Nanobody mutations against a DUF4224 domain-containing protein

The site on this Comamonadaceae protein posed a problem of mixed chemistry. On a largely helical surface, nonpolar and aromatic side chains lay among acidic and basic ones, so a binder had to cover greasy patches without stranding the charges beside them. All structures and binding effects here were computed, not measured, and may be mistaken.

Target sequence: MSDLTLSPDEIAAITGYRSSTRQLNQLHARGFVRAYIGPRGVVLERAHYEAVCRGEYDKRPERKAANLDFLRVGRSVA

Starting nanobody: QVQLQESGGGLVQPGGSLRLSCAASGRTFSSYAMGWFRQAPGKGREFVASIPPISSITDYTDSVKGRFTISRDNAKNTMYLQMNNLKPEDTATYYCARGRGVRLRRGLEDYDHWGQGTQVTVSS

Predicted complex (target, then binder):
Amino acid sequence: MSDLTLSPDEIAAITGYRSSTRQLNQLHARGFVRAYIGPRGVVLERAHYEAVCRGEYDKRPERKAANLDFLRVGRSVA
Amino acid sequence: QVQLQESGGGLVQPGGSLRLSCAASGRTFSSYAMGWFRQAPGKGREFVASIPPISSITDYTDSVKGRFTISRDNAKNTMYLQMNNLKPEDTATYYCARGRGVRLRRGLEDYDHWGQGTQVTVSS
């Protein structure tokens, strides 16, 4: 059974800091938008961590929303 | 500065196994996703596998799924590629690379530090 949140050691490892404020600032900058400071320090849900790693919540400039033109379906059907 | 060095390549028969290692220098290995790429003679460098800083989630190119396993040991600043059931098509120079962040990426441009490569040759 995996923990629902990353451990303090895991958060320190990926951020390189042990300060909760520095940890959170870095996590937000790296796309972990759901991370926050709780009563016992930084909280980062493991599911959110893995979603970000898979490319969800990606802030990188993406290719233009390339398929918006197909939404003008009436022009192409016949 | 980050320096990456691959090892473990060699000559192996089809169906055989090899384990590649990538030793990283520097203090920040555990903060970045890592990847393996390969380049066959006369071809471009292509994505093989990637692994985030922490977690068992991983990404593989389709041709190696089920045969190759990427792993890492952050305490040793080392990444590994276990290659099983090797095929002649796996013959290439294999490169380890450090990602720009935590995300699993497949593009050459998504990696900012590269090793010098280790040769894997699969021949009967």

Residues are numbered sequentially along each chain, not by an antibody scheme. At the start, the binder's CDR1 hydrogen-bonded to target A13, I14 and R30, its CDR2 lay across target I14, Y49 and their neighbors, and its CDR3 ran from target F32 and C53 to D58 and R60. All mutations were in the binder, and each variant was built on and compared with the template, the best design up to that point.

Variant 1. I57W replaced a CDR2 isoleucine that rested against target E50 and R54. The variant ranked lower, and the template was kept. The tryptophan touched only target R54, although binder V102 gained contact with target R30. A broad, rigid ring probably fitted this helical surface less well than a compact aliphatic group.

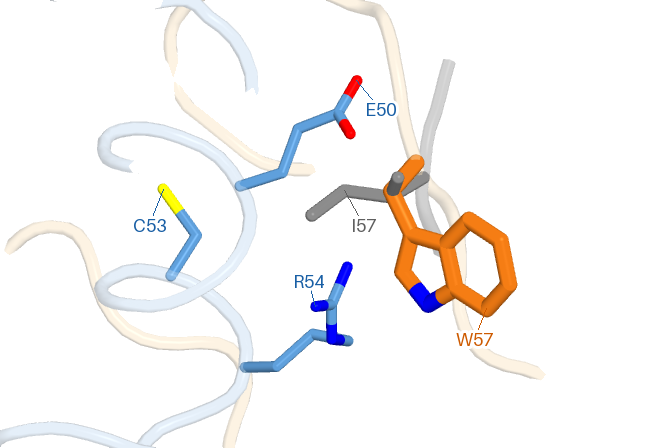
I57W beside target E50, C53 and R54, with the old side chain gray, the new one orange and target residues blue. In every panel, a dashed line is a polar contact in that particular model; the text follows the consensus of the predictions, so the two can differ.

Variant 2. I54R changed the CDR2 residue that lay against target E10, I14 and Y49 and hydrogen-bonded to Y49 through its backbone. This design ranked far lower, with no reliable placement on the target. Despite the nearby glutamate, a long charged side chain was probably unsuited to covering the target's I14 and Y49.

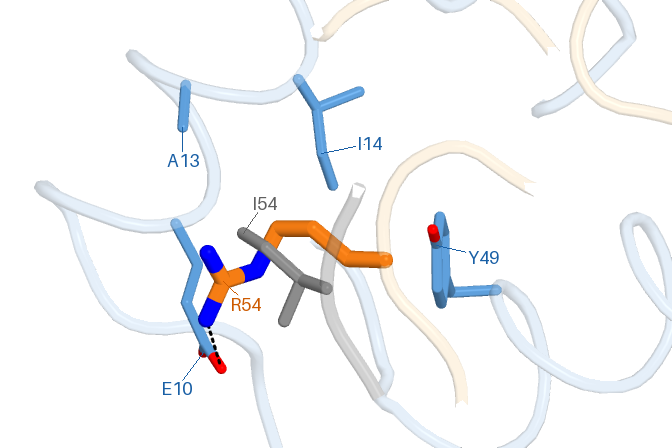
I54R with target E10, A13, I14 and Y49.

Variant 3. S55R put arginine at the next CDR2 position, where serine had no lasting contact with the target. The ranking was essentially unchanged, so the serine stayed. Arginine found no consistent partner either, which suggested that this position faced solvent.

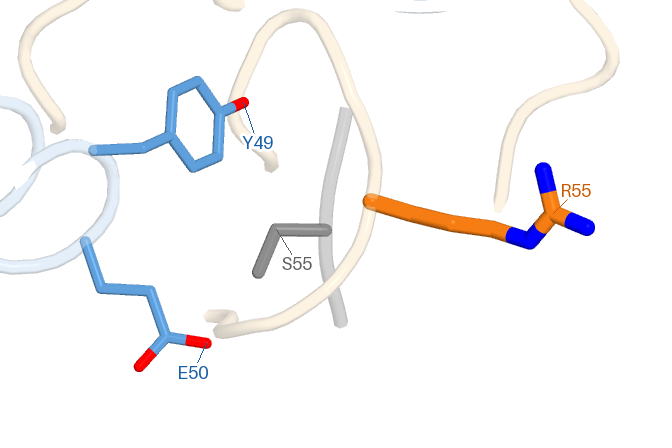
S55R with target Y49 and E50.

Variant 4. Y32E and P52D were made together. In CDR1, Y32 only grazed target R30, and in CDR2, P52 leaned on target C53. The pair ranked higher and became the template. E32 formed a salt bridge with target R30, while D52 hydrogen-bonded to target Y49 and sat against both Y49 and C53. Binder I54 also reached target L6, but binder S31 and R103 lost hydrogen bonds to the backbone of target I14 and R30, respectively. Either new carboxylate could have explained the gain.

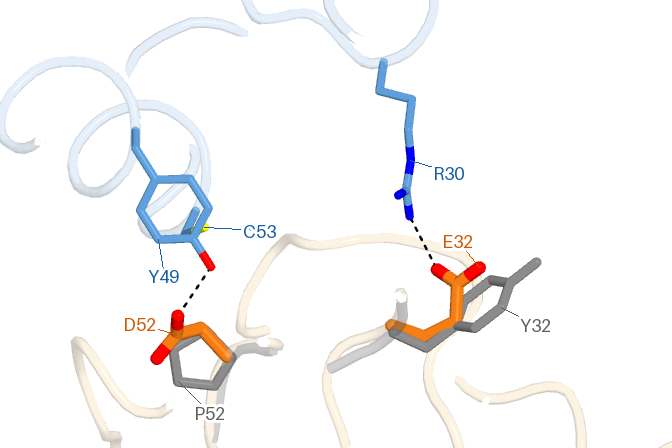
Y32E and P52D with target R30, Y49 and C53, the old binder laid onto the new pose.

Variant 5. D52P and I54L restored the proline in place of the aspartate bonded to target Y49 and swapped the isoleucine covering target L6, E10, I14 and Y49 for its isomer. The result ranked far lower and was dropped. No dependable pose emerged. Proline had been tolerated in the starting design, so the trouble may have come from losing the hydrogen bond while reshaping a neighboring side chain.

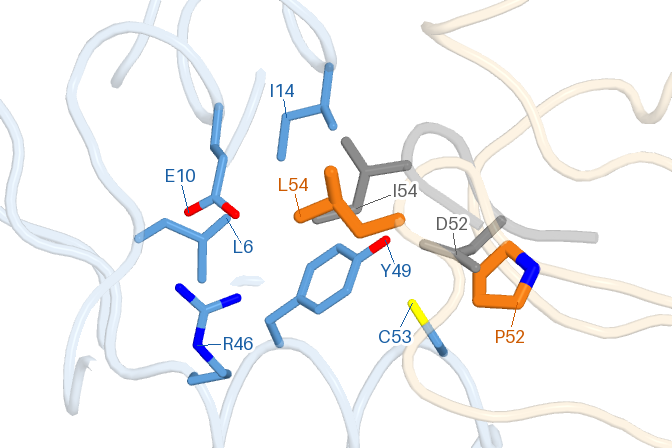
D52P and I54L with target L6, E10, I14, R46, Y49 and C53.

Variant 6. R103I removed a CDR3 arginine that touched target C53 and formed a salt bridge with target D58. It ranked higher and was carried forward. The isoleucine lay against target D58, while binder D110 regained a salt bridge with target R60 and binder R105 moved against that same arginine, despite their like charges. A short, branched side chain may have let the loop settle better than a flexible arginine did.

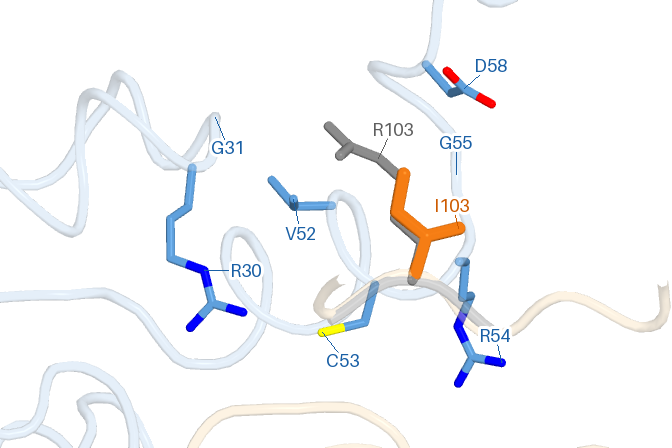
R103I with target R30, V52, C53, R54 and D58.

Variant 7. L104N altered the CDR3 leucine whose backbone hydrogen-bonded to the backbone of target C53. Asparagine ranked lower and was not kept. The hydrogen bond survived, so the contacts did not explain the drop. Leucine may have helped to support the loop's shape.

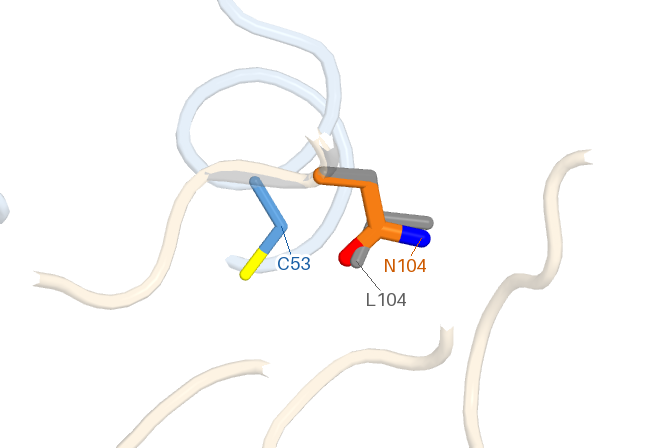
L104N with target C53.

Variant 8. I103L moved the branch point of the side chain resting on target D58. The variant ranked below the template. Leucine merely brushed target V52 and C53, binder D52 lost contact with target C53, and binder R105 drew away from target R60. Since the two isomers are similarly nonpolar, shape was the likely difference.

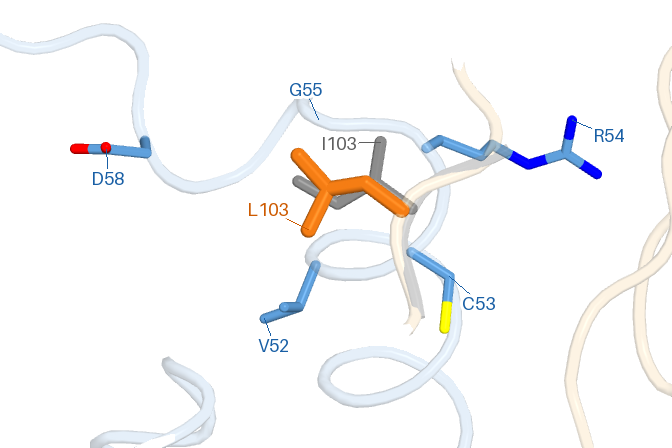
I103L with target V52, C53, R54, G55 and D58.

Variant 9. D110S removed the CDR3 carboxylate paired with target R60. The ranking held level, and the template stood. Serine made no persistent target contact, so the salt bridge apparently added little, as is common for ion pairs exposed to water.

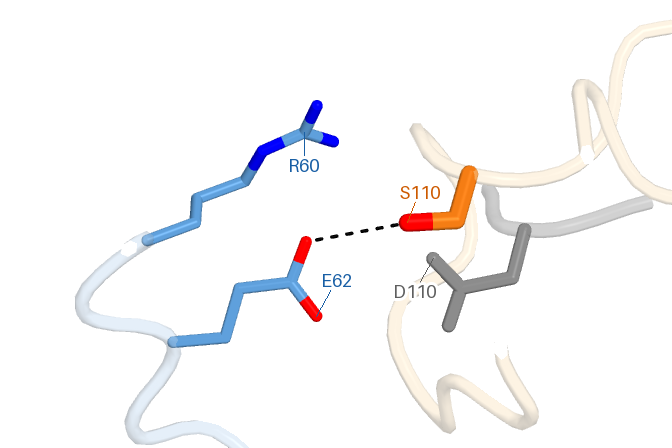
D110S with target R60 and E62.

Variant 10. I57V trimmed one carbon from the isoleucine that now touched target E50, C53 and R54. The two designs ranked about equally, and isoleucine was retained. Valine kept the contacts with target E50 and R54 but not C53, suggesting that a small branched group was enough.

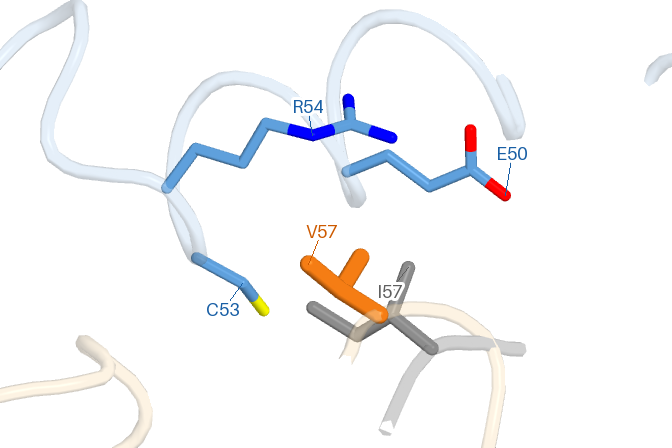
I57V with target E50, C53 and R54.

Variant 11. S30G stripped the side chain from a CDR1 serine that sat against target A13 and hydrogen-bonded to its backbone. No real change in rank followed, and the mutation was left behind. Glycine scarcely reached target A13, and binder R105 and D110 lost their contacts with target R60. These interactions all seemed peripheral.

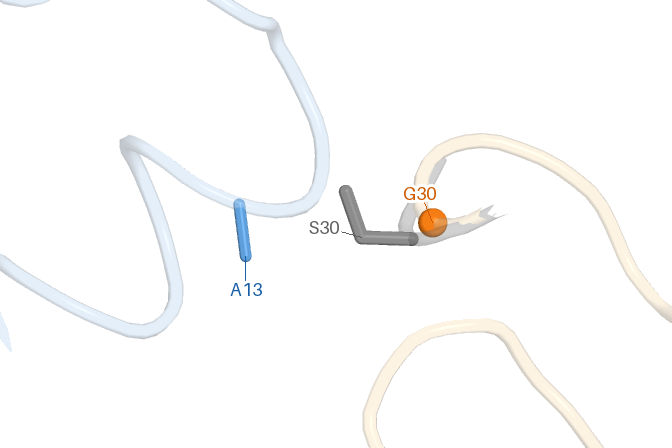
S30G with target A13.

Variant 12. I57Y introduced a phenol ring where isoleucine met target E50, C53 and R54. It ranked far lower than the template. Like tryptophan, tyrosine kept only target R54, and binder R105 and D110 loosened from target R60. Together with the tolerated valine, this pointed to a position too confined for aromatic rings.

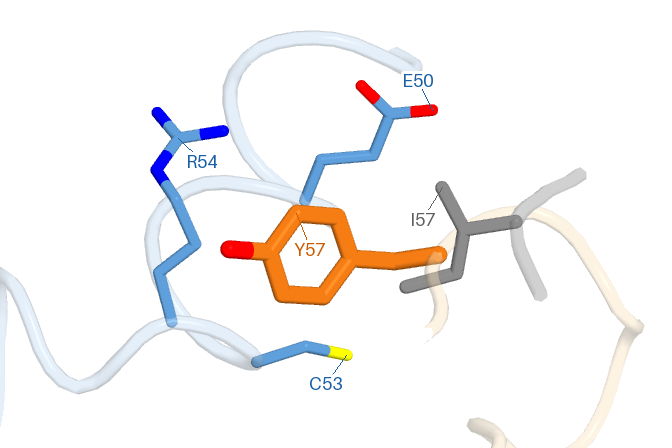
I57Y with target E50, C53 and R54.

Variant 13. S31R and D52N changed a CDR1 serine whose backbone hydrogen-bonded to target R30, and the aspartate that engaged target Y49 and C53. The combination ranked far lower and was discarded. R31 kept the backbone bond and reached target I14, but N52 retained only target C53, and binder S56 also lost target Y49. The weakened hold on Y49 was a plausible cause, as was added positive charge near target R30, and the two could not be separated.

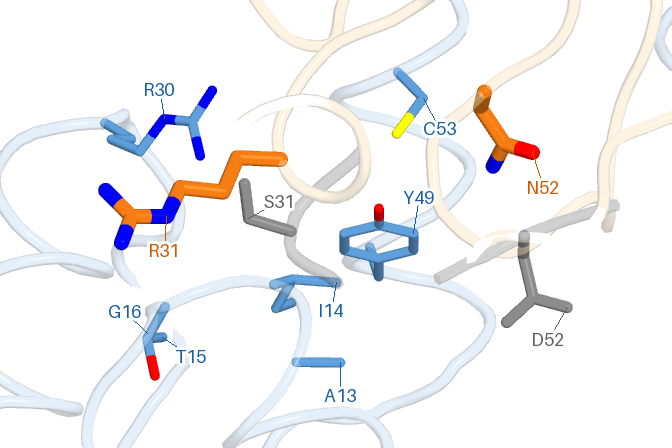
S31R and D52N with target A13, I14, T15, R30, Y49 and C53.

Variant 14. I54P placed proline in the position covering target L6, E10, I14 and Y49. The design ranked far lower, and the template was unchanged. Its binding mode could not be modelled with confidence. Proline has less reach, no backbone NH and a restricted geometry, any of which could have disrupted this part of CDR2.

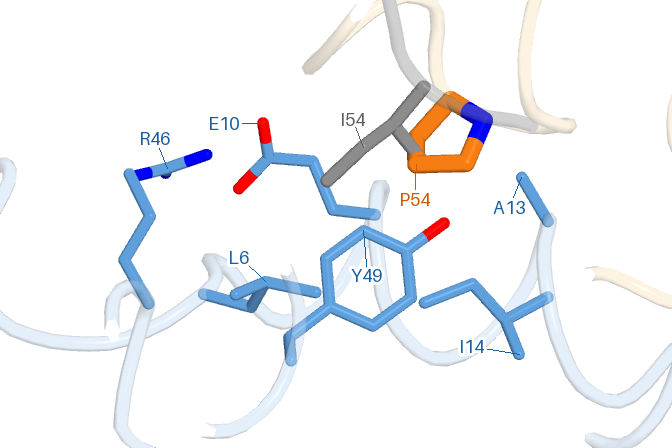
I54P with target L6, E10, A13, I14, R46 and Y49.

Variant 15. S31Q and I54L combined changes to the serine bonded through its backbone to target R30 and the isoleucine on target L6, E10, I14 and Y49. This variant ranked higher and took over as the template. Q31 kept the backbone bond and added contact with target I14. L54 held all four neighbors and made a backbone hydrogen bond to target Y49, while binder S56 lost its contact with Y49 and its hydrogen bond to target E50. Fuller coverage of target I14 may have helped, though neither mutation was tested alone. Leucine was evidently acceptable in this setting, unlike in variant 5.

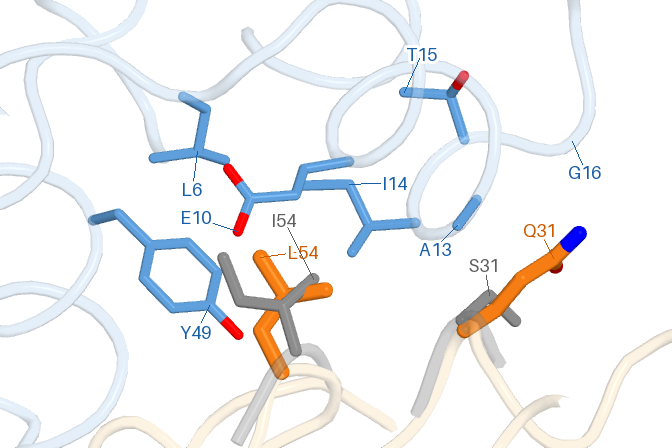
S31Q and I54L with target L6, E10, A13, I14, T15 and Y49.

Variant 16. S56D added a negative charge to CDR2 where serine touched target E50. It ranked alongside the template and was not adopted. The aspartate formed a salt bridge with target R46 and lay against target Y49 and E50, while binder S30 gained contact with target A13. Repulsion from E50 probably offset the new attraction.

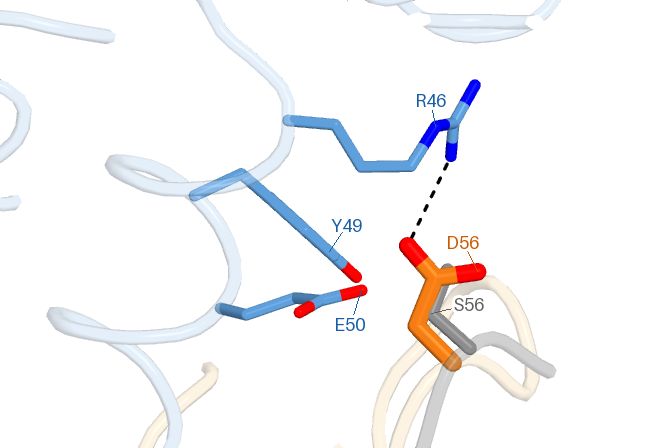
S56D with target R46, Y49 and E50.

Variant 17. L54V shortened the leucine spanning target L6, E10, I14 and Y49. The rank hardly moved, so leucine remained. Valine lost target L6 but kept the other three and the backbone bond. Binder S56 gained a hydrogen bond to target R46 and contact with Y49, and binder S30 settled against target A13. Either reaching L6 was optional or these gains compensated.

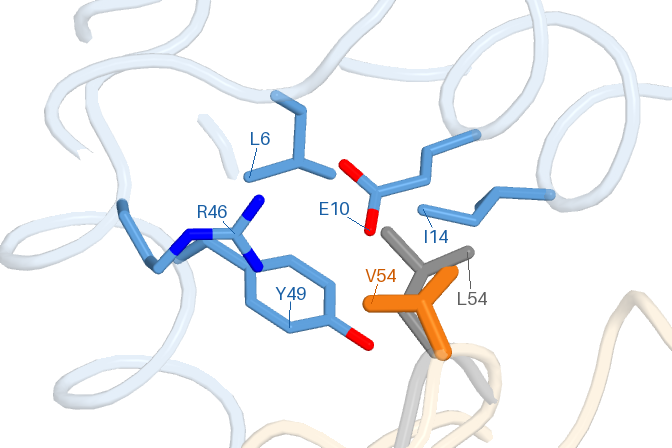
L54V with target L6, E10, I14, R46 and Y49, the old binder laid onto the new pose.

Variant 18. E32Y returned the original tyrosine in place of the glutamate salt-bridged to target R30. The reversion ranked higher and was kept. Tyrosine only skimmed target R30, and binder S30 gained contact with target A13. These small changes did not readily explain the result, though the ring may have supported CDR1. In hindsight, P52D was the likelier source of the gain in variant 4, although the template had changed since then.

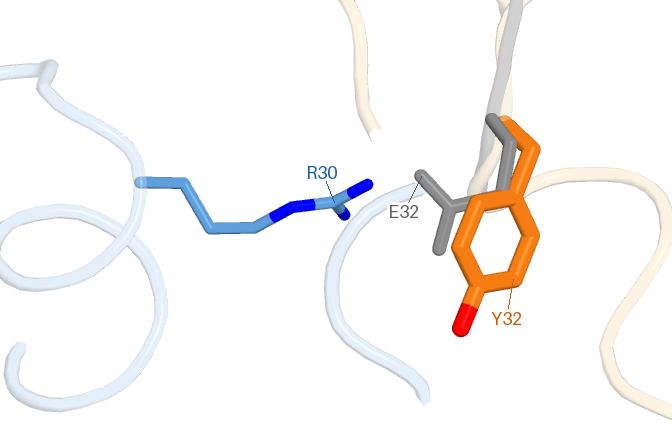
E32Y with target R30, the old binder laid onto the new pose.

Variant 18 was the best design overall. It carried S31Q, P52D, I54L and R103I, ranked far higher than the starting nanobody, and had a confidently predicted interface.

Final sequence: QVQLQESGGGLVQPGGSLRLSCAASGRTFSQYAMGWFRQAPGKGREFVASIDPLSSITDYTDSVKGRFTISRDNAKNTMYLQMNNLKPEDTATYYCARGRGVILRRGLEDYDHWGQGTQVTVSS

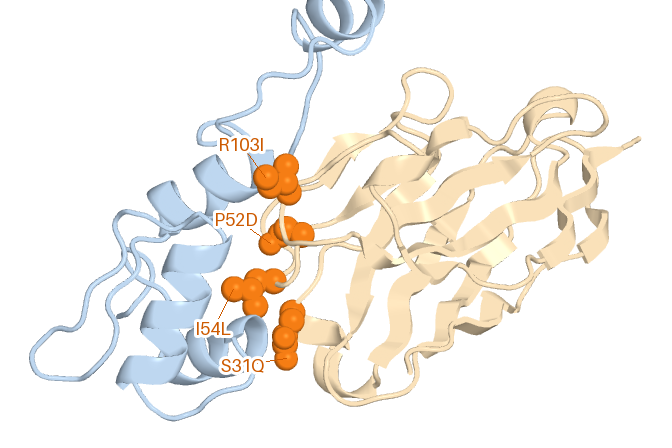
The whole final complex, with the target pale blue, the binder pale orange and the side chains that differ from the start as orange spheres.

The predictions favored a binder that closely covered the target's I14, Y49 and C53. In CDR2, that meant an aliphatic residue at binder position 54 (leucine, isoleucine or valine), isoleucine or valine at 57, and aspartate at 52 to hydrogen-bond with target Y49. In CDR1, the best design had glutamine at 31 against target I14 and T15, and tyrosine was preferred to glutamate at 32. In CDR3, isoleucine at 103 was favored over arginine and leucine, and leucine at 104, whose backbone bonded to target C53, over asparagine. Binder positions 30, 55, 56 and 110 tolerated the changes tried.

The predictions argued against arginine or proline at binder position 54 and aromatic rings at 57, and both double mutants that removed D52 ranked far lower. Salt bridges were a poor guide to predicted binding: removing those at binder positions 32 and 103 raised the rank, while removing one at 110 or adding one at 56 made no real difference.